# Shaping a minibinder against an Endozoicomonas DUF1367 protein

Our target is a DUF1367 family protein from Endozoicomonas: MSATLELVRGNDPQPILRPVSASDEQYIYRLRPGEMISAEVRRARNALFHRKFMKLCSIAFNVFERLPQPPVRMARTGQWVTPRRDFNEFRYWAMVQAGFYEVIGYPDGGVRARAKSVAFKSMEQVEFEQVYSAVLDVFLQLVLNRDGNHVWSREEVESLVEQFIHFDRGQG

Our starting design is a 64-residue minibinder: MPKLYEMPLEITIYDEDGELLEEYTATVTYTNPEDLLRQIAEASGLPEADPDISYTVTIERINQ

Modelled complex:
């Protein structure tokens, strides 16, 4: 049997732990002084920011998909291949362009940049906000305004993301 | 003088993926259950937490 608490700030400068339910409150009030208790603390990434990031990438990927993608000739085989456009690889490319990567080494001494995972264990919420802003700048510079026919502002893109977030939540 | 109670704690801190970040013990002193919850938050380092990150704490009695 256990009690679940959430951390809340409200207008108080000191954050407080609040029981999630009346049952959780009763569990806390029934604890006796001197009993040993465990406190398991779990961080929950702000799910709204993660959804915003994925939606931002989706908007930019839709524009990327409409850009020309000419075939290339494979040096090894001589075959003409049309490169595949992949959402996850596009998202990783954007992360690397924005400066959020790890350097990965291989046994032959080769290295590459690998995009940091937005779900990676060590990434804090503040870093997510920095990632979002930097990736948005990459998209404005390299994807959304590349053709020059329409000039997207940061504010227009942010507003569009917010509209999609609200629409996706309640329309199904 | 207000009456002070003690509560030994075993504190474990996990990330969103369930990986252990920290594990340690502490004993808190408190005057009432509301104060107990404040003392648990303090002992867990939560007052310095990023206000944009959601935290949950699960409390369980250890029957030893």
């Amino acid at each position: 049997m256990s009690a679940t608490l959430e951390l809340v700030r409200g207008n108080d400068p000191q954050p407080i732990l609040r029981p999630v339910s009346a049952s959780d409150e009763q569990y806390i009030y029934r604890l006796r002084p001197g009993e040993m208790i465990s406190a398991e603390v779990r961080r929950a990434r702000n799910a709204l920011f993660h959804r915003k990031f994925m939606k931002l990438c989706s908007i930019a990927f839709n524009v990327f998909e409409r850009l020309p993608q000419p075939p290339v000739r494979m040096a090894r085989t001589g075959q003409w291949v049309t490169p595949r456009r992949d959402f996850n690889e596009f998202r990783y490319w954007a992360m690397v362009q924005a400066g959020f990567y790890e350097v990965i080494g291989y046994p032959d001494g080769g290295v590459r940049a690998r995009a940091k995972s937005v779900a990676f264990k060590s990434m804090e919420q503040v870093e997510f906000e920095q990632v979002y802003s930097a990736v948005l700048d990459v998209f404005l510079q390299l994807v959304l305004n590349r053709d020059g026919n329409h000039v997207w502002s940061r504010e227009e893109v942010e507003s569009l993301v917010e509209q999609f977030i609200h629409f996706d939540r309640g329309q199904g | 003088m207000p009456k002070l109670y003690e509560m030994p704690l075993e504190i474990t801190i996990y990330d969103e993926d369930g990986e252990l970040l920290e594990e340690y013990t502490a004993t808190v002193t408190y005057t009432n259950p509301e104060d107990l919850l404040r003392q648990i938050a303090e002992a867990s380092g939560l007052p310095e937490a990023d206000p944009d990150i959601s935290y949950t704490v699960t409390i369980e009695r250890i029957n030893q």

Let's look at the site. The binder's first and third strands pair with the target strand around Ile37, Ala39 and Val41, and the third also pairs with the target's N-terminal strand. The binder's helix covers target Leu17, Pro19 and Ile28, while its loops approach target Arg43 and Arg45.

Every structure and binding outcome here is computed, not measured. Mutations are always in the binder, and each step starts from the best design so far.

## Step 1

We begin with tyrosine in place of Asp15 and isoleucine in place of Val57. Predicted affinity falls sharply. Tyr15 settles against target Arg43, but Ile57 trades target Ala39 for Val41, and binder Tyr55 loses its backbone hydrogen bond to target Leu7. Extra bulk may disturb the strand pairing.

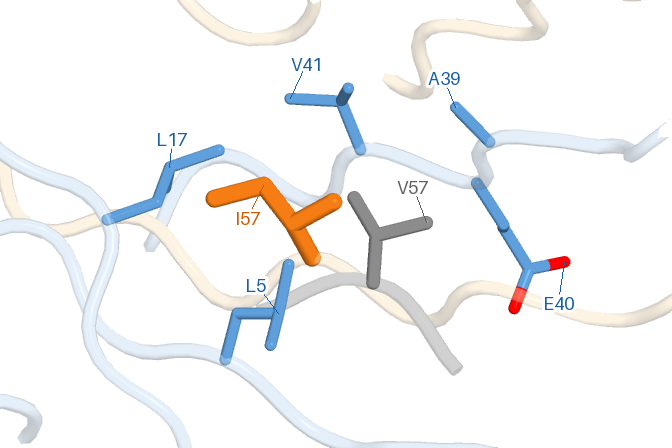
Isoleucine (orange) in place of Val57 (gray), with target residues including Leu5, Ala39 and Val41 (blue). Here and below, any dashes link polar atoms that lie close in one sampled model; a bond that most other predictions lack is treated as absent in the text.

## Step 2

Next come phenylalanine in place of both Asp15 and Leu46, and serine in place of Val57. This scores far below the start. Both rings add contacts, but Ser57 keeps only its backbone bond, giving up target Leu5, Leu17 and Ala39 as packing partners. A small polar group probably suits that greasy patch poorly.

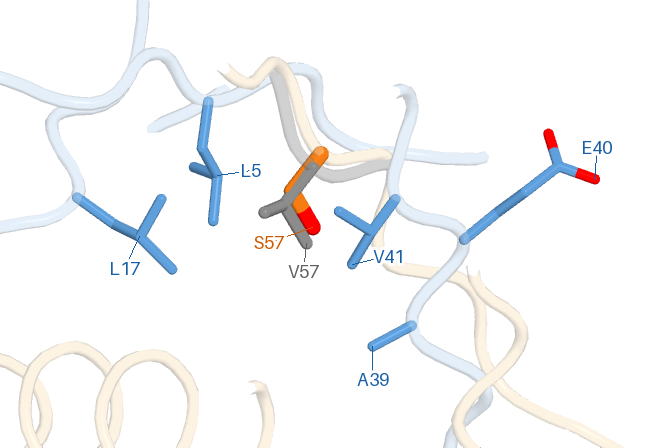
Serine in place of Val57, with target Leu5, Leu17 and Ala39.

## Step 3

Now take phenylalanine in place of both Glu6 and Leu37, with aspartate in place of Glu19. The calculation strongly disfavors them. The shorter Asp19 loses the salt bridge to target Lys121. On the helix, Phe37 exchanges target Leu17 for Leu5, while Phe6 adds contact with target Gly34. Either loss could matter.

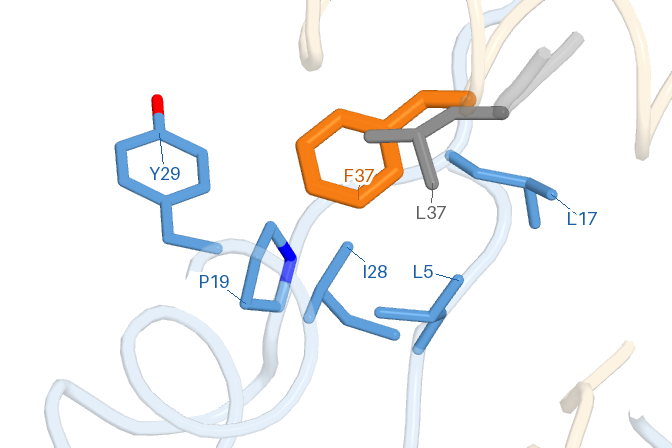
Phenylalanine in place of Leu37, with target Leu5, Leu17, Pro19 and Ile28.

## Step 4

With asparagine in place of Asp15 and lysine in place of Val57, we expect a much weaker binder. Asn15 stays peripheral, but Lys57 brings a charge among target Leu5, Leu17 and Val41, which is probably costly. Nearby, binder Ile59 loses target Ile28 and Ala39.

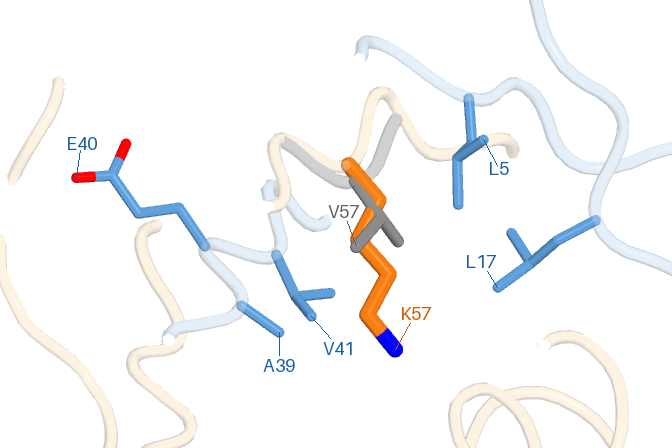
Lysine in place of Val57, with target Leu5, Leu17 and Val41.

## Step 5

Here we have leucine in place of Glu10, phenylalanine in place of Ile53 and lysine in place of Thr58. Predicted affinity rises, and all three carry forward.

Where isoleucine met only target Arg43, Phe53 also spans Ala44 and Arg45, plausibly because a flat ring lies well against arginines. Lys58 adds contact with target Ser2, and positions 10 and 58 keep their backbone pairing. We cannot credit any one mutation.

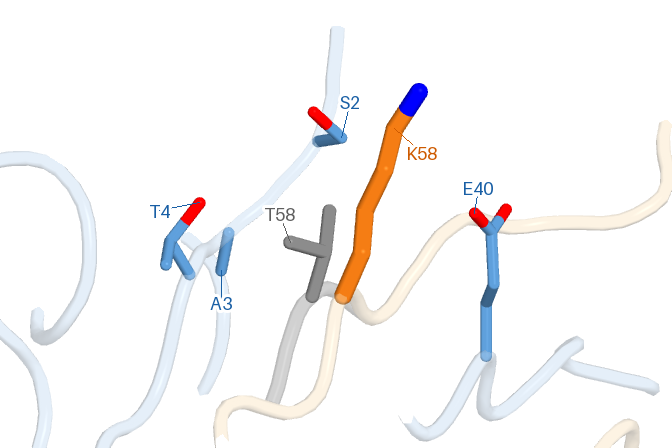
Lysine in place of Thr58, with target Ser2 and Glu40.

## Step 6

Leucine in place of Pro47 comes with valine in place of Ile62. The pair scores above the best design so far, and both are kept. The contacts hardly explain why: Leu47 only grazes the target, and Val62 retains target Met36, Ile37 and Ser38. Binder Leu46 does shift from target Leu17 to Val41.

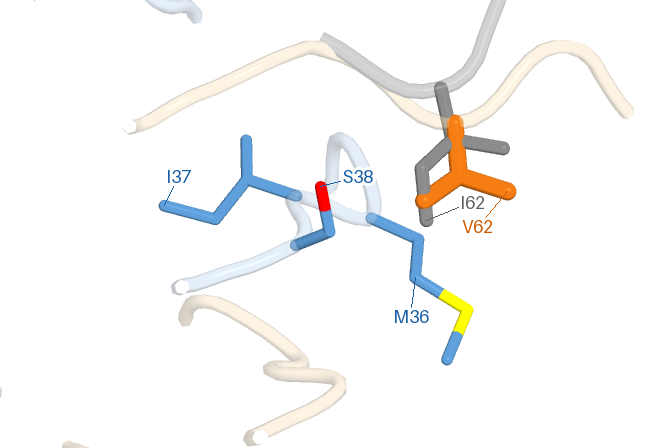
Valine in place of Ile62, with target Met36, Ile37 and Ser38.

## Step 7

Consider isoleucine in place of Leu46, arginine in place of Asp50 and methionine in place of Phe53. The set is predicted to be damaging. Met53 loses the ring's hold on target Arg43 through Arg45, and Ile46 loses target Val41. Arg50 sits near target Arg9, where like charges may repel.

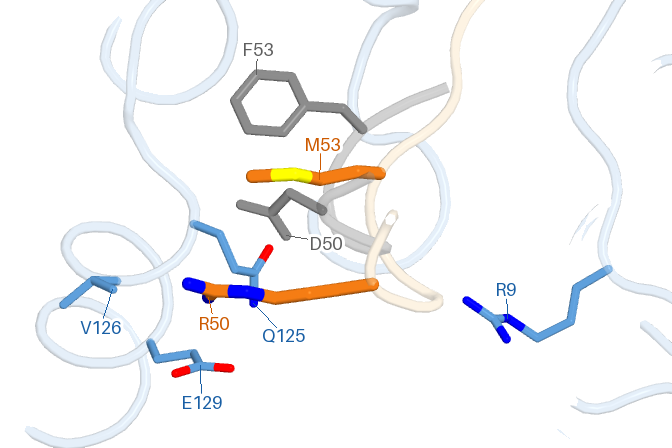
Methionine in place of Phe53 and arginine in place of Asp50, with target Arg9, Gln125 and Glu129.

## Step 8

What about arginine in place of Ile13 and glutamate in place of Thr56? Predicted affinity falls. That happens although Glu56 gains a hydrogen bond to target His50 and a salt bridge to target Arg91. Position 13 still touches target Val41, and placing a charge against that nonpolar residue may outweigh the gains.

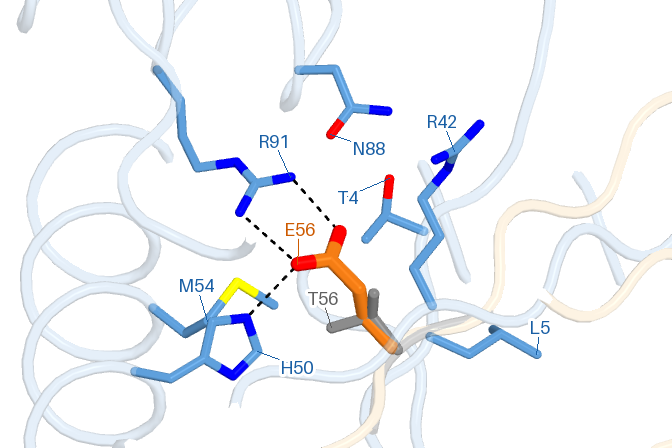
Glutamate in place of Thr56, with target Arg42, His50 and Arg91.

## Step 9

Leucine in place of Ala49, with isoleucine in place of Lys58, scores far below the best design so far. Leu49 reaches target Leu7 and Pro15 but forfeits the backbone hydrogen bond to target Arg9, while Ile58 loses target Ser2. The added nonpolar contact apparently cannot compensate.

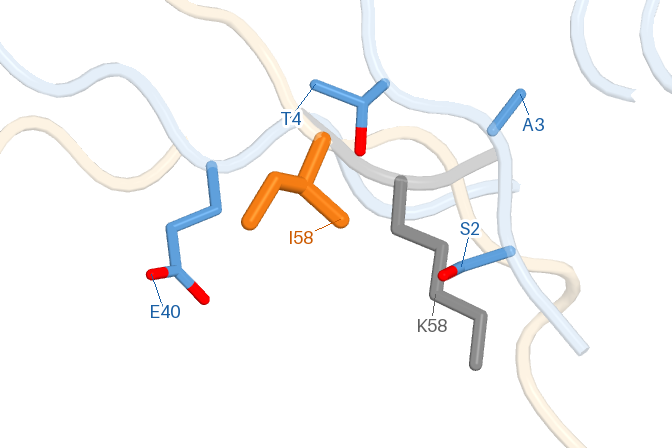
Isoleucine in place of Lys58, with target Ser2 and Glu40.

## Step 10

We turn to leucine in place of Ile40 and phenylalanine in place of Asp50. The calculation disfavors the pair. Leu40 still rests on target Leu17, and position 50 loses only a glancing contact with target Lys121, so the contacts explain little.

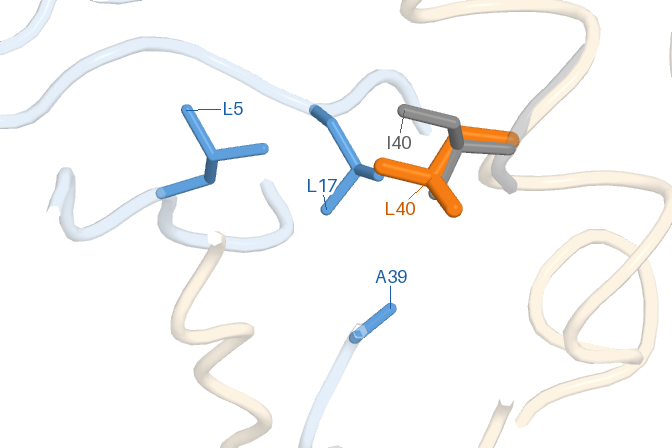
Leucine in place of Ile40, with target Leu5, Leu17 and Ala39.

## Step 11

This step puts arginine in place of Leu47, glutamate in place of Asp50 and leucine in place of Phe53. The result is expected to be a weaker binder. Arg47 gains firmer contact with target Gln14, and Glu50 stays marginal. Leu53 merely brushes target Ala44, suggesting that it cannot cover the arginines as the ring does.

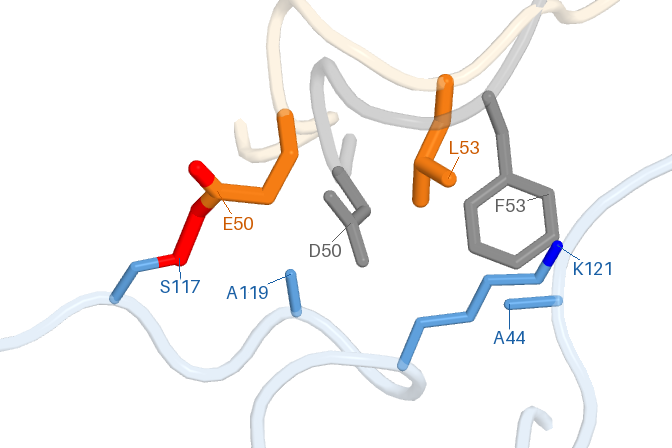
Leucine in place of Phe53 and glutamate in place of Asp50, with target Ala44 and Lys121.

## Step 12

With serine in place of Leu9 and phenylalanine in place of Leu47, predicted affinity is about unchanged, and neither is kept. Ser9 still meets target Ile37, and Phe47 lies more fully against target Gln14 and Pro15. Losses elsewhere, including binder Ile40's contact with target Leu17, may offset that gain.

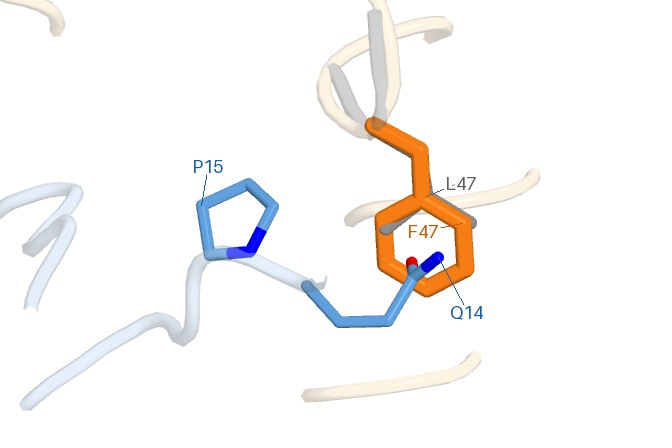
Phenylalanine in place of Leu47, with target Gln14 and Pro15.

## Step 13

Now we have glutamine in place of both Glu16 and Phe53, and isoleucine in place of Asp50. Predicted affinity falls. Neutral Gln16 loses the salt bridge to target Arg45, Gln53 retains only target Arg43, and Ile50 scarcely engages. A looser grip on this basic patch is a plausible cause.

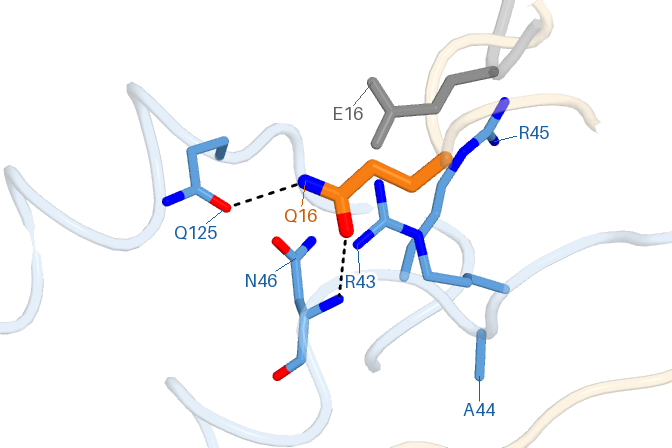
Glutamine in place of Glu16, with target Arg43, Ala44 and Arg45.

## Step 14

Take leucine in place of Pro51, threonine in place of Val57 and valine in place of Arg61. Together they are predicted to be damaging. Leu51 gains contact with target Arg9 and Arg169. However, the more polar Thr57 keeps only Ala39 of valine's packing partners on the target, and Val61 loses the salt bridge to target Glu35.

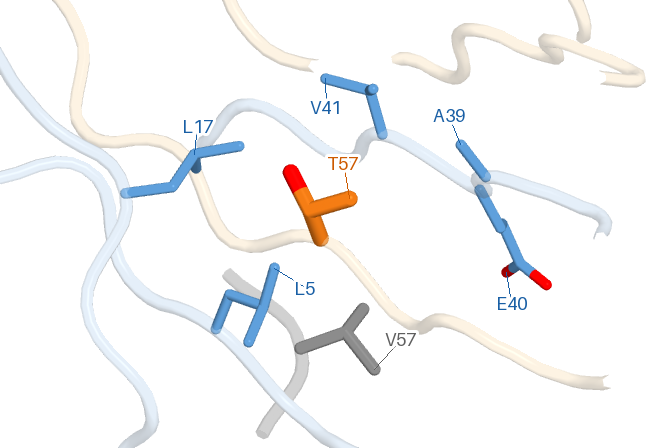
Threonine in place of Val57, with target Leu5, Leu17, Ala39 and Val41.

## Step 15

Arginine in place of Tyr5 and aspartate in place of Glu6 are predicted to be tolerated, scoring about the same, and are not carried forward. Position 5 still touches target Pro33. Position 6 still bonds to target Gly34 through its backbone, which may explain why the side chain swap matters little.

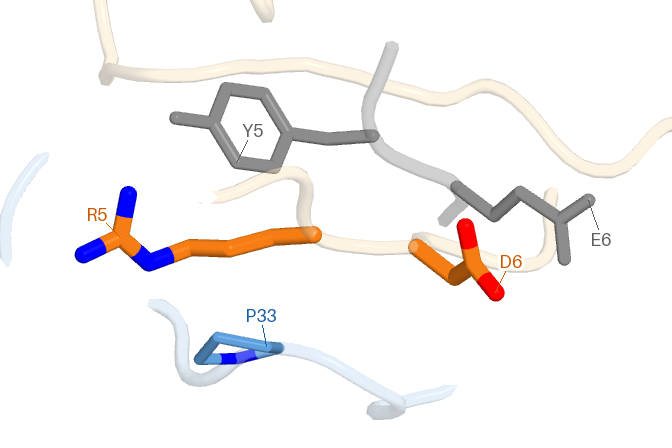
Arginine in place of Tyr5 and aspartate in place of Glu6, with target Pro33.

## Step 16

Here are leucine in place of Glu16, tyrosine in place of Ser44 and glutamine in place of Pro51. Predicted affinity falls steeply. Leu16 exchanges the salt bridge to target Arg45 for contact with Arg43, and Gln51 leans on target Arg9. Tyr44 reaches target Ala39 and Val41, perhaps crowding its neighbors, since binder Leu37 loses target Leu5 and binder Leu46 loses target Val41.

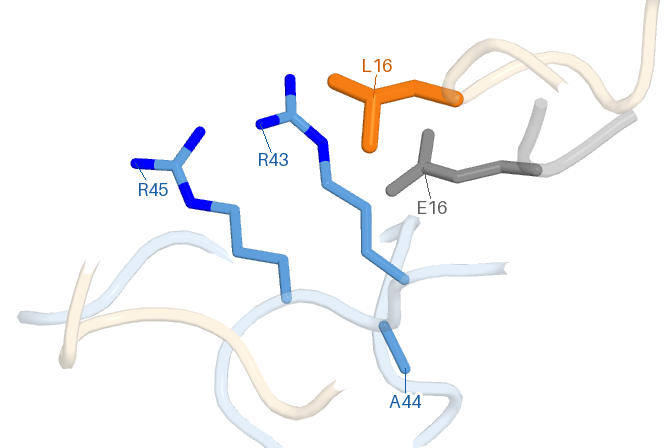
Leucine in place of Glu16, with target Arg43, Ala44 and Arg45.

## What this target wants

The best design overall combines steps 5 and 6, carrying Leu10, Leu47, Phe53, Lys58 and Val62. It scores far above the start, with a confidently predicted interface.

Here is its sequence: MPKLYEMPLLITIYDEDGELLEEYTATVTYTNPEDLLRQIAEASGLLEADPDFSYTVKIERVNQ

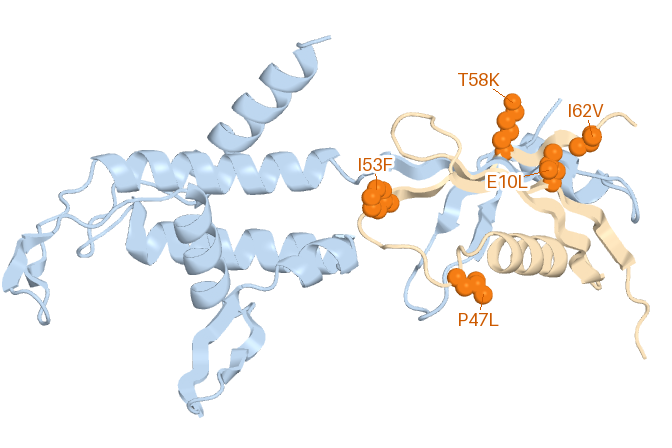
The final complex, with the target pale blue, the binder pale orange and side chains changed from the start as orange spheres.

The predictions favor backbone pairing along the binder's first and third strands, around a closely fitted nonpolar core. Binder Leu37, Ile40, Leu46, Val57 and Ile59 cover the patch around target Leu5, Leu17 and Val41. Position 57 appears to want valine's compact, nonpolar shape: every larger, polar or charged replacement scores lower, although each comes with other mutations.

At target Arg43 through Arg45, the calculation favors an aromatic ring at binder position 53 and an acid at 16. Binder Asp50 may matter too, since every replacement of Phe53 also removes it. The favored design also joins binder Ala49's backbone to target Arg9, and binder Arg61 to target Glu35. Binder positions 5, 6, 9 and 47 look more permissive.

So the predictions favor preserving the strand pairing and salt bridges, and avoiding charge or extra bulk in the core, even when a mutation offers new contacts.